Researcher: The target is a DUF6894 domain-containing protein from Methylobacterium, possibly just one domain of it, and the binder is a nanobody, numbered sequentially along its chain.

Target: MPRFFIDTDDSAHVIIDEDGAEYRDLASAEDMAMRTLPEMAQSRHPARNWREISATVRDEAGVIRFRASLALTVERVRLDRNAPEKAAA

Starting nanobody: QVQLVESGGGLVQAGGTLKLSCAASGSVTFSYSAAWYRQAPGKQRELVASIVGDDDEYYADSVKGRFTISKDNAENTLYLRMNSLKPEDTAVYYCKAKQYRGGGLQSYWGQGTQVTVSS

The two are predicted to dock like this:
């Protein structure tokens, strides 16, 4: 079984997958990387106001084979200067 | 802190059967990715079997047809049934869980259980 490493970047920290894991194939590692993105987005980690998060699959040679990302786009609605400002999520 | 604990190892004659268990505690589960590894003296740790999700199972060629990985999500326990054991299967067996925590994919390892197969 091929071995892959899934690194994460949550806009504040890059965490290297030091152990890796064995997968049936690259597609299985890609699926794991994609499953990780929703968990990163929901985390109360210090980077919860992230703009882009990503998961990157590396092989044993250190070659990047796959990258998946989620991007947050924020649009601040203009408010009357006397109205209370709504908190962004 | 140890969050995975293996049990069920021991001394067995060649051709025998053992069932290993690995209990997870705290926030660690086997729902994401789980595996058994082994390490013989003087060798690198090697994958024995893995399960991704509930039904995506993999086995090393050296154990195919003899070993079966399974899990019980309700009991939060991972299993390895080892049949037709050979002296070459002598090793410390480790369970592993992999899940997202603390900003990244983290690996959790048990302390290991010794399996010794005598001729």
């Amino acid at each position: 079984m091929p071995r892959f490493f899934i690194d994460t970047d949550d806009s504040a920290h890059v965490i290297i997958d030091e152990d890796g894991a064995e997968y049936r194939d690259l597609a299985s590692a890609e699926d794991m990387a994609m499953r990780t993105l929703p968990e990163m987005a929901q985390s109360r980690h210090p980077a919860r106001n992230w703009r882009e998060i990503s998961a990157t699959v590396r092989d044993e040679a250190g070659v990047i084979r796959f990258r998946a990302s989620l991007a947050l786009t924020v649009e601040r609605v203009r408010l009357d200067r006397n109205a209370p400002e709504k908190a962004a999520a | 802190q140890v969050q995975l604990v293996e049990s069920g190892g021991g001394l067995v004659q060649a051709g025998g059967t053992l069932k290993l268990s690995c209990a997870a505690s705290g926030s660690v589960t086997f729902s994401y990715s789980a595996a058994w590894y082994r390490q013989a003296p003087g060798k690198q740790r090697e994958l024995v079997a893995s399960i991704v999700g509930d039904d995506d199972e993999y086995y090393a060629d050296s154990v195919k047809g003899r070993f079966t990985i399974s899990k019980d999500n309700a009991e939060n326990t991972l299993y390895l049934r080892m049949n037709s054991l050979k002296p070459e299967d002598t090793a410390v067996y480790y369970c592993k869980a992999k899940q997202y925590r603390g900003g990244g994919l983290q690996s959790y390892w048990g302390q290991g259980t010794q399996v010794t197969v005598s001729s």

How does it sit?

Modeller: Its CDR1 Tyr32 and CDR3 Tyr100 lie against a target helix spanning Met32 to Met40, while CDR3 Leu105 bridges that helix and a strand. Framework, CDR2 and other CDR3 residues meet the target's polar loop from Asp17 to Arg24. All structures and binding effects here are computed, not measured.

Researcher: With that design as the baseline, what does Ser50Asp + Tyr100Trp + Gly103Ile do?

Modeller: Predicted affinity falls sharply, and no reliable pose emerges. In the baseline, CDR2 Ser50 has no steady partner, Tyr100 rests on the target's Thr36, Glu39 and Met40, and Gly103's backbone hydrogen-bonds to target Thr8. Added bulk in CDR3 may disturb that fit.

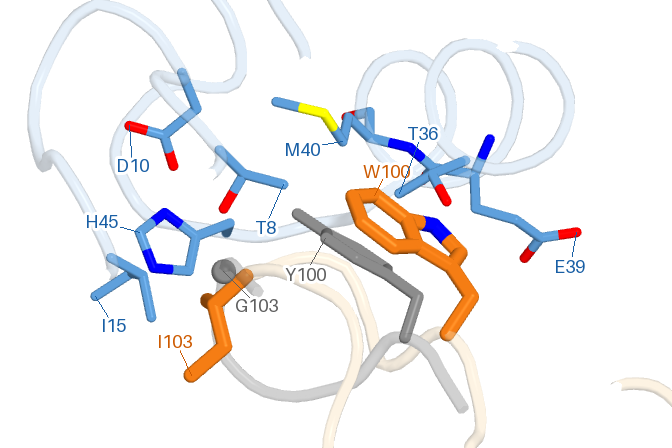
Tyr100Trp and Gly103Ile laid onto the baseline pose near target Thr8, Thr36, Glu39 and Met40, with old side chains gray, new ones orange and target residues blue. Each close-up shows one of several predicted models, with close polar atoms joined by dashes; the text follows the consensus of the predictions, so the two can differ.

Researcher: What about Lys98Arg + Leu105Arg in CDR3?

Modeller: This is expected to be a much weaker binder, with no dependable placement. Lys98 normally forms a salt bridge with target Asp17, and Leu105 covers target Ile6 and Thr36. Arginine keeps the charge at 98 but plausibly suits the hydrophobic site at 105 poorly.

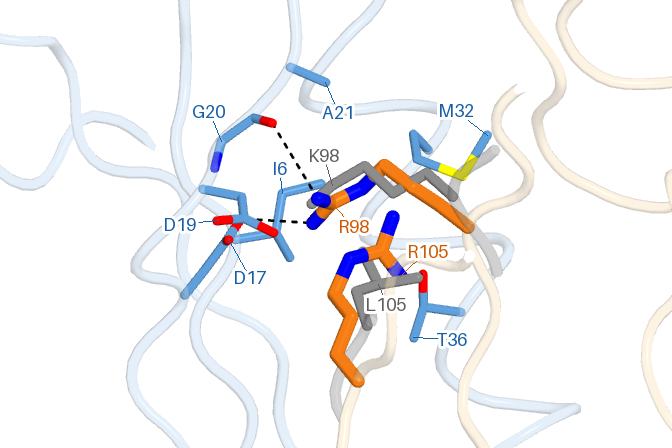
Leu105Arg and Lys98Arg near target Ile6, Asp17 and Thr36.

Researcher: And Asp56Glu + Ser107Asn?

Modeller: The predicted effect is strongly negative, leaving the pose uncertain. CDR2 Asp56 pairs with target Arg24, and CDR3 Ser107 hydrogen-bonds to target Asp19. Both replacements keep similar chemistry, so their extra length may be the difficulty.

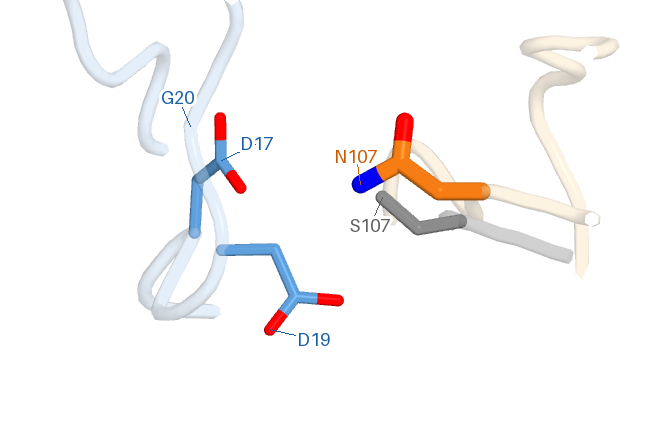
Ser107Asn beside target Asp17, Asp19 and Gly20.

Researcher: How does Tyr58Phe + Ser107Thr fare?

Modeller: It is predicted to bind worse. In CDR2, phenylalanine keeps the tyrosine's packing against target Met1 and Arg24. Thr107 still touches target Asp19, but neither it nor framework Trp109 hydrogen-bonds there now, and framework Leu47 leaves target Glu22. A looser hold on that loop could explain the decline.

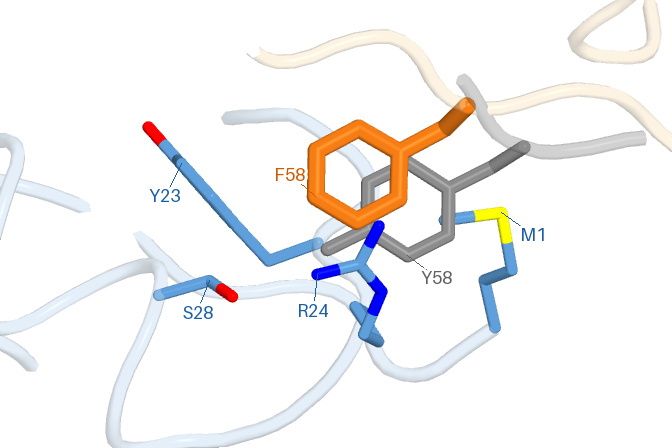
Tyr58Phe beside target Met1 and Arg24.

Researcher: What happens with Asp56Gly + Lys96Ile?

Modeller: Predicted affinity falls. Gly56 gives up the salt bridge to target Arg24, and Ile96, in CDR3, cannot replace lysine's hydrogen bond to the target's Gly20 backbone. The binder's Asp54 gains a salt bridge to target Arg35, apparently too little compensation, as the binder's Tyr32, Leu105 and Trp109 also lose contacts.

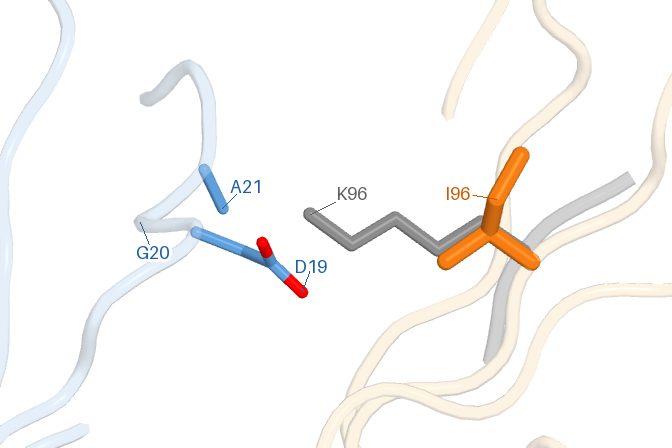
Lys96Ile beside target Asp19, Gly20 and Ala21.

Researcher: And Tyr58Trp + Gly104Tyr?

Modeller: The pair is predicted to diminish binding greatly, and no trustworthy arrangement appears. Tryptophan enlarges the ring facing target Met1 and Arg24. CDR3 Gly104 only brushes target Thr8 and Ile15, but a side chain there might crowd them or restrict the loop's bend.

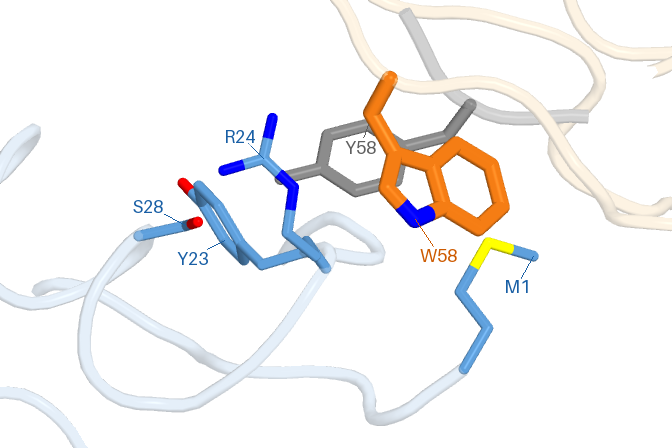
Tyr58Trp near target Met1, Tyr23 and Arg24.

Researcher: What does Lys96His + Gly104Leu give?

Modeller: A far weaker binder is expected, with its position unresolved. Histidine is shorter than lysine and mostly uncharged, so it may miss the target's Gly20 backbone, while leucine removes glycine's flexibility at 104.

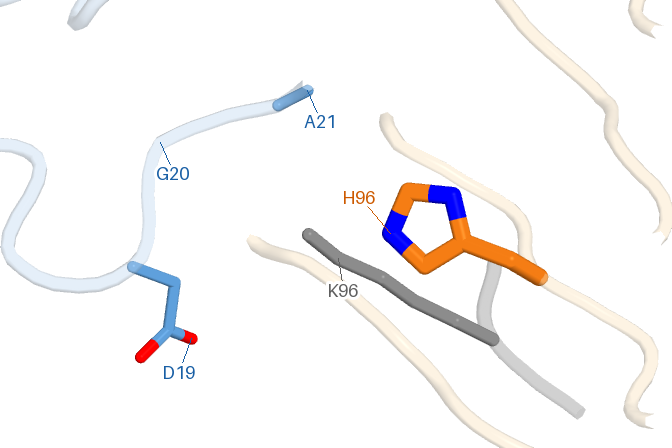
Lys96His near target Asp19 and Gly20.

Researcher: How about Ser33Asn + Tyr58Lys?

Modeller: Predicted affinity drops steeply, without a settled pose. CDR1 Ser33 touches target Met32, and asparagine brings a larger polar group to that greasy neighbour. Lys58 trades an aromatic ring for a positive charge near target Arg24, which could repel it.

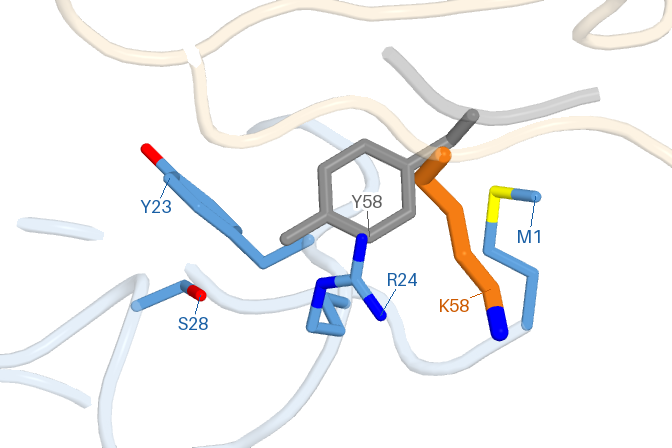
Tyr58Lys beside target Met1 and Arg24.

Researcher: And Asp56Tyr + Gly104Phe?

Modeller: It is predicted to bind much worse, and the complex is poorly defined. Tyrosine cannot supply aspartate's salt bridge to target Arg24, and phenylalanine puts a ring into the glycine-rich stretch of CDR3. Either could be responsible.

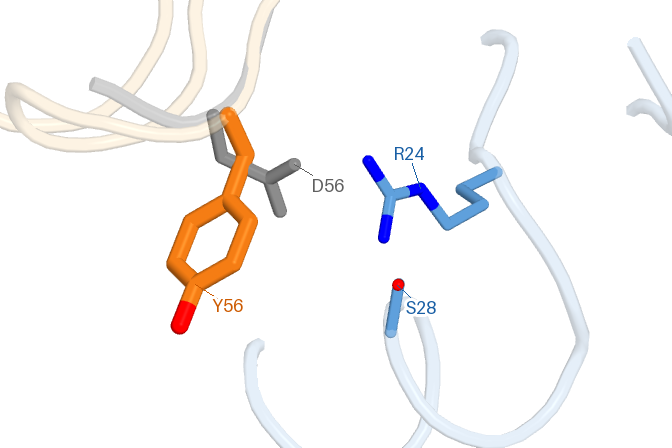
Asp56Tyr laid onto the baseline pose near target Arg24 and Ser28.

Researcher: What about Lys96Met + Tyr100Lys + Gly102Ser?

Modeller: The predicted effect is heavily negative, with no convincing docking. Met96 lacks the amine that bonds to target Gly20, and Lys100 removes the ring lying over target Glu39 and Met40. CDR3 Gly102 only grazes target His45, so the serine's role is unclear.

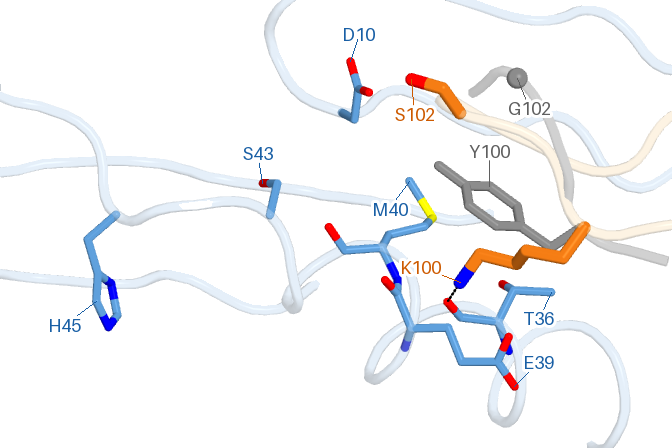
Tyr100Lys and Gly102Ser near target Glu39, Met40 and His45.

Researcher: How does Tyr58Trp + Leu105Trp compare?

Modeller: It is expected to be a weaker binder. Trp58 keeps target Met1 but loses Arg24. Trp105 retains leucine's partners, reaches target Asp17 and hydrogen-bonds to the target's Ile6 backbone. Despite these and other gains, the binder's Tyr32 loses its hydrogen bonds to target Thr36, and Lys98 displaces Lys96 as the partner of target Gly20. The bigger rings may reshuffle the fit without improving it.

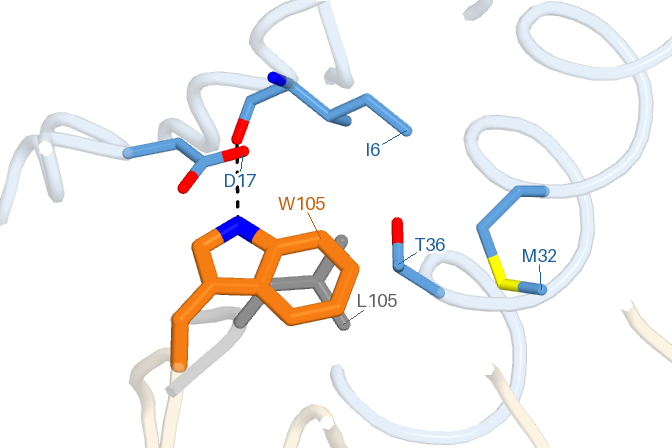
Leu105Trp among target Ile6, Asp17, Met32 and Thr36.

Researcher: And Tyr32Val + Gly103Leu?

Modeller: This is predicted to diminish binding. Tyr32 packs against target Met32 and Arg35 and hydrogen-bonds to target Thr36, whereas valine hardly reaches the helix. Leu103 keeps the backbone bond to target Thr8 and adds contact with target His13. However, the pose moves, pulling Tyr100 off target Met40 and Leu105 off target Ile6 and Thr36, probably a greater loss.

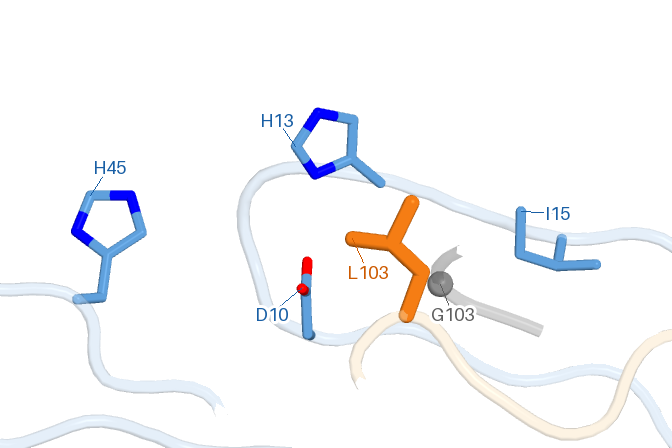
Gly103Leu near target Asp10, His13 and Ile15.

Researcher: What does Ser33Leu + Gln99Ala do?

Modeller: Predicted affinity rises sharply, making this the new baseline. Position 33 switches from target Met32 to target Tyr23, whose ring suits a hydrophobic leucine. The binder's Leu105 picks up target Met32, and its Ser31 backbone bonds to target Arg35. Tyr32 trades hydrogen bonding with target Thr36 for Glu39, while Leu47 leaves target Met1. CDR3 position 99 has no steady contact either way, so leucine is the likelier cause, though it is not tested alone.

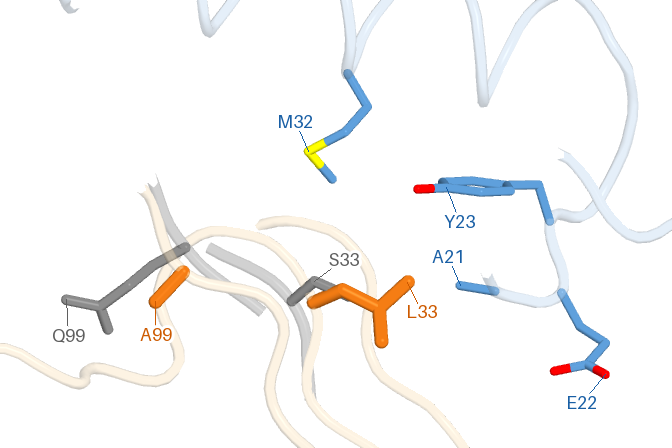
Ser33Leu and Gln99Ala, with target Ala21, Glu22, Tyr23 and Met32.

Researcher: From there, what about Tyr32Lys + Gly104Val + Ser107His?

Modeller: A much weaker binder is predicted, with no credible pose. Lys32 removes the ring against the target helix and brings positive charge near target Arg35. Val104 may stiffen CDR3, and His107 is bulkier than the serine bonding to target Asp19.

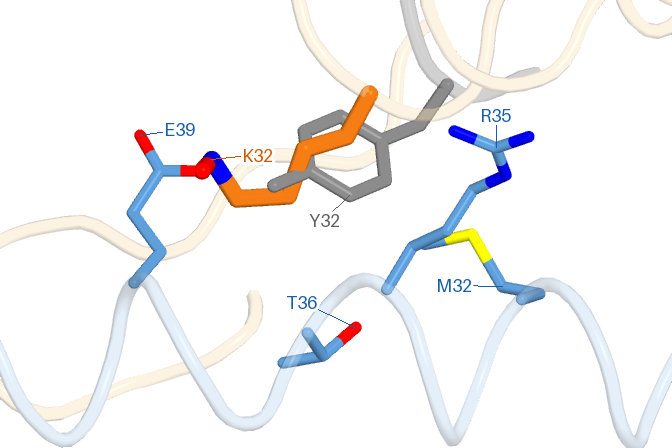
Tyr32Lys near target Met32, Arg35, Thr36 and Glu39.

Researcher: And Leu33Tyr + Tyr58Trp + Gly102Val?

Modeller: Predicted affinity falls a long way. Tyr33 leaves target Tyr23, instead touching target Ala21 and bonding to the target's Glu22 backbone. Trp58 keeps target Met1, and Val102 skims target His13 rather than Ile15. Elsewhere, Ser107 loses its bond to target Asp19, while Leu47 and Leu105 gain contacts. Losing the leucine's packing may matter, but the contacts do not fully explain so large a drop.

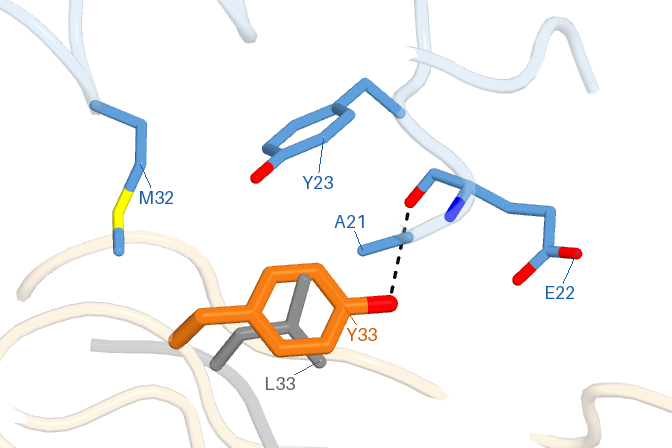
Leu33Tyr beside target Ala21, Glu22 and Tyr23.

Researcher: What happens with Gly53Glu + Arg101Gly + Gln106Arg?

Modeller: The combination is predicted to boost binding and becomes the baseline. In CDR2, Gly53 scarcely meets target Arg35, whereas Glu53 lies against target Met32 and hydrogen-bonds to its backbone. In CDR3, Arg106 packs against target Ile15, which glutamine only brushes, and position 101 stays without a steady partner. Tyr32 gains packing on target Thr36, and Leu105 takes over Gly103's backbone bond to target Thr8. The added packing may outweigh Lys96 and Ser107 losing their bonds to target Asp19, but no single replacement can take the credit.

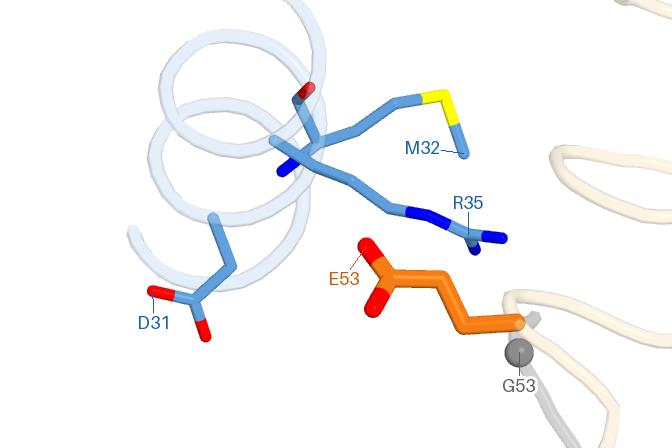
Gly53Glu beside target Asp31, Met32 and Arg35.

Researcher: Which design is best overall?

Modeller: The one carrying Ser33Leu + Gly53Glu + Gln99Ala + Arg101Gly + Gln106Arg. It is predicted to bind far better than the start, with a confidently modelled interface.

Final nanobody: QVQLVESGGGLVQAGGTLKLSCAASGSVTFSYLAAWYRQAPGKQRELVASIVEDDDEYYADSVKGRFTISKDNAENTLYLRMNSLKPEDTAVYYCKAKAYGGGGLRSYWGQGTQVTVSS

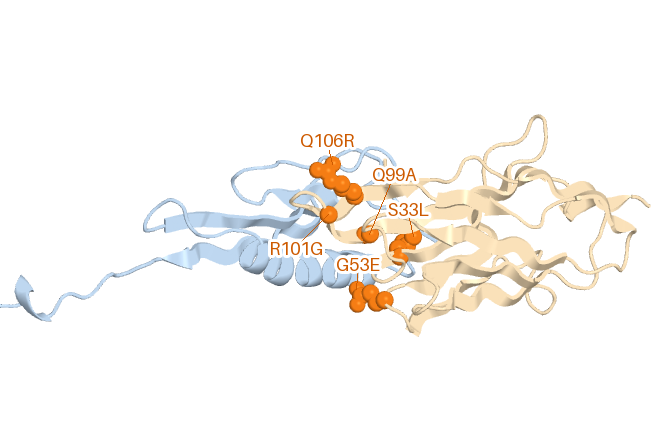
The final complex, with the target pale blue, the binder pale orange and side chains differing from the start as orange spheres.

Researcher: So what does this target want from a binder?

Modeller: The predictions favor tyrosines at binder positions 32 and 100 against the target helix, leucine at 33 against target Tyr23, and leucine at 105 across target Ile6, Met32 and Thr36. The long side chains of Glu53 and Arg106 extend that packing to target Met32 and Ile15, while Tyr58 covers target Met1.

Along the target's polar loop, they favor matched partners: the binder's Lys98 for Asp17, Trp109 for Asp19, Lys96 for the Gly20 backbone, Tyr37 for Glu22 and Asp56 for Arg24.

They disfavor replacing the glycines at binder positions 102 to 104, putting positive charge at 32, 58, 100 or 105, and enlarging side chains that already fit. Because every trial combines replacements, these preferences are inferences about individual positions.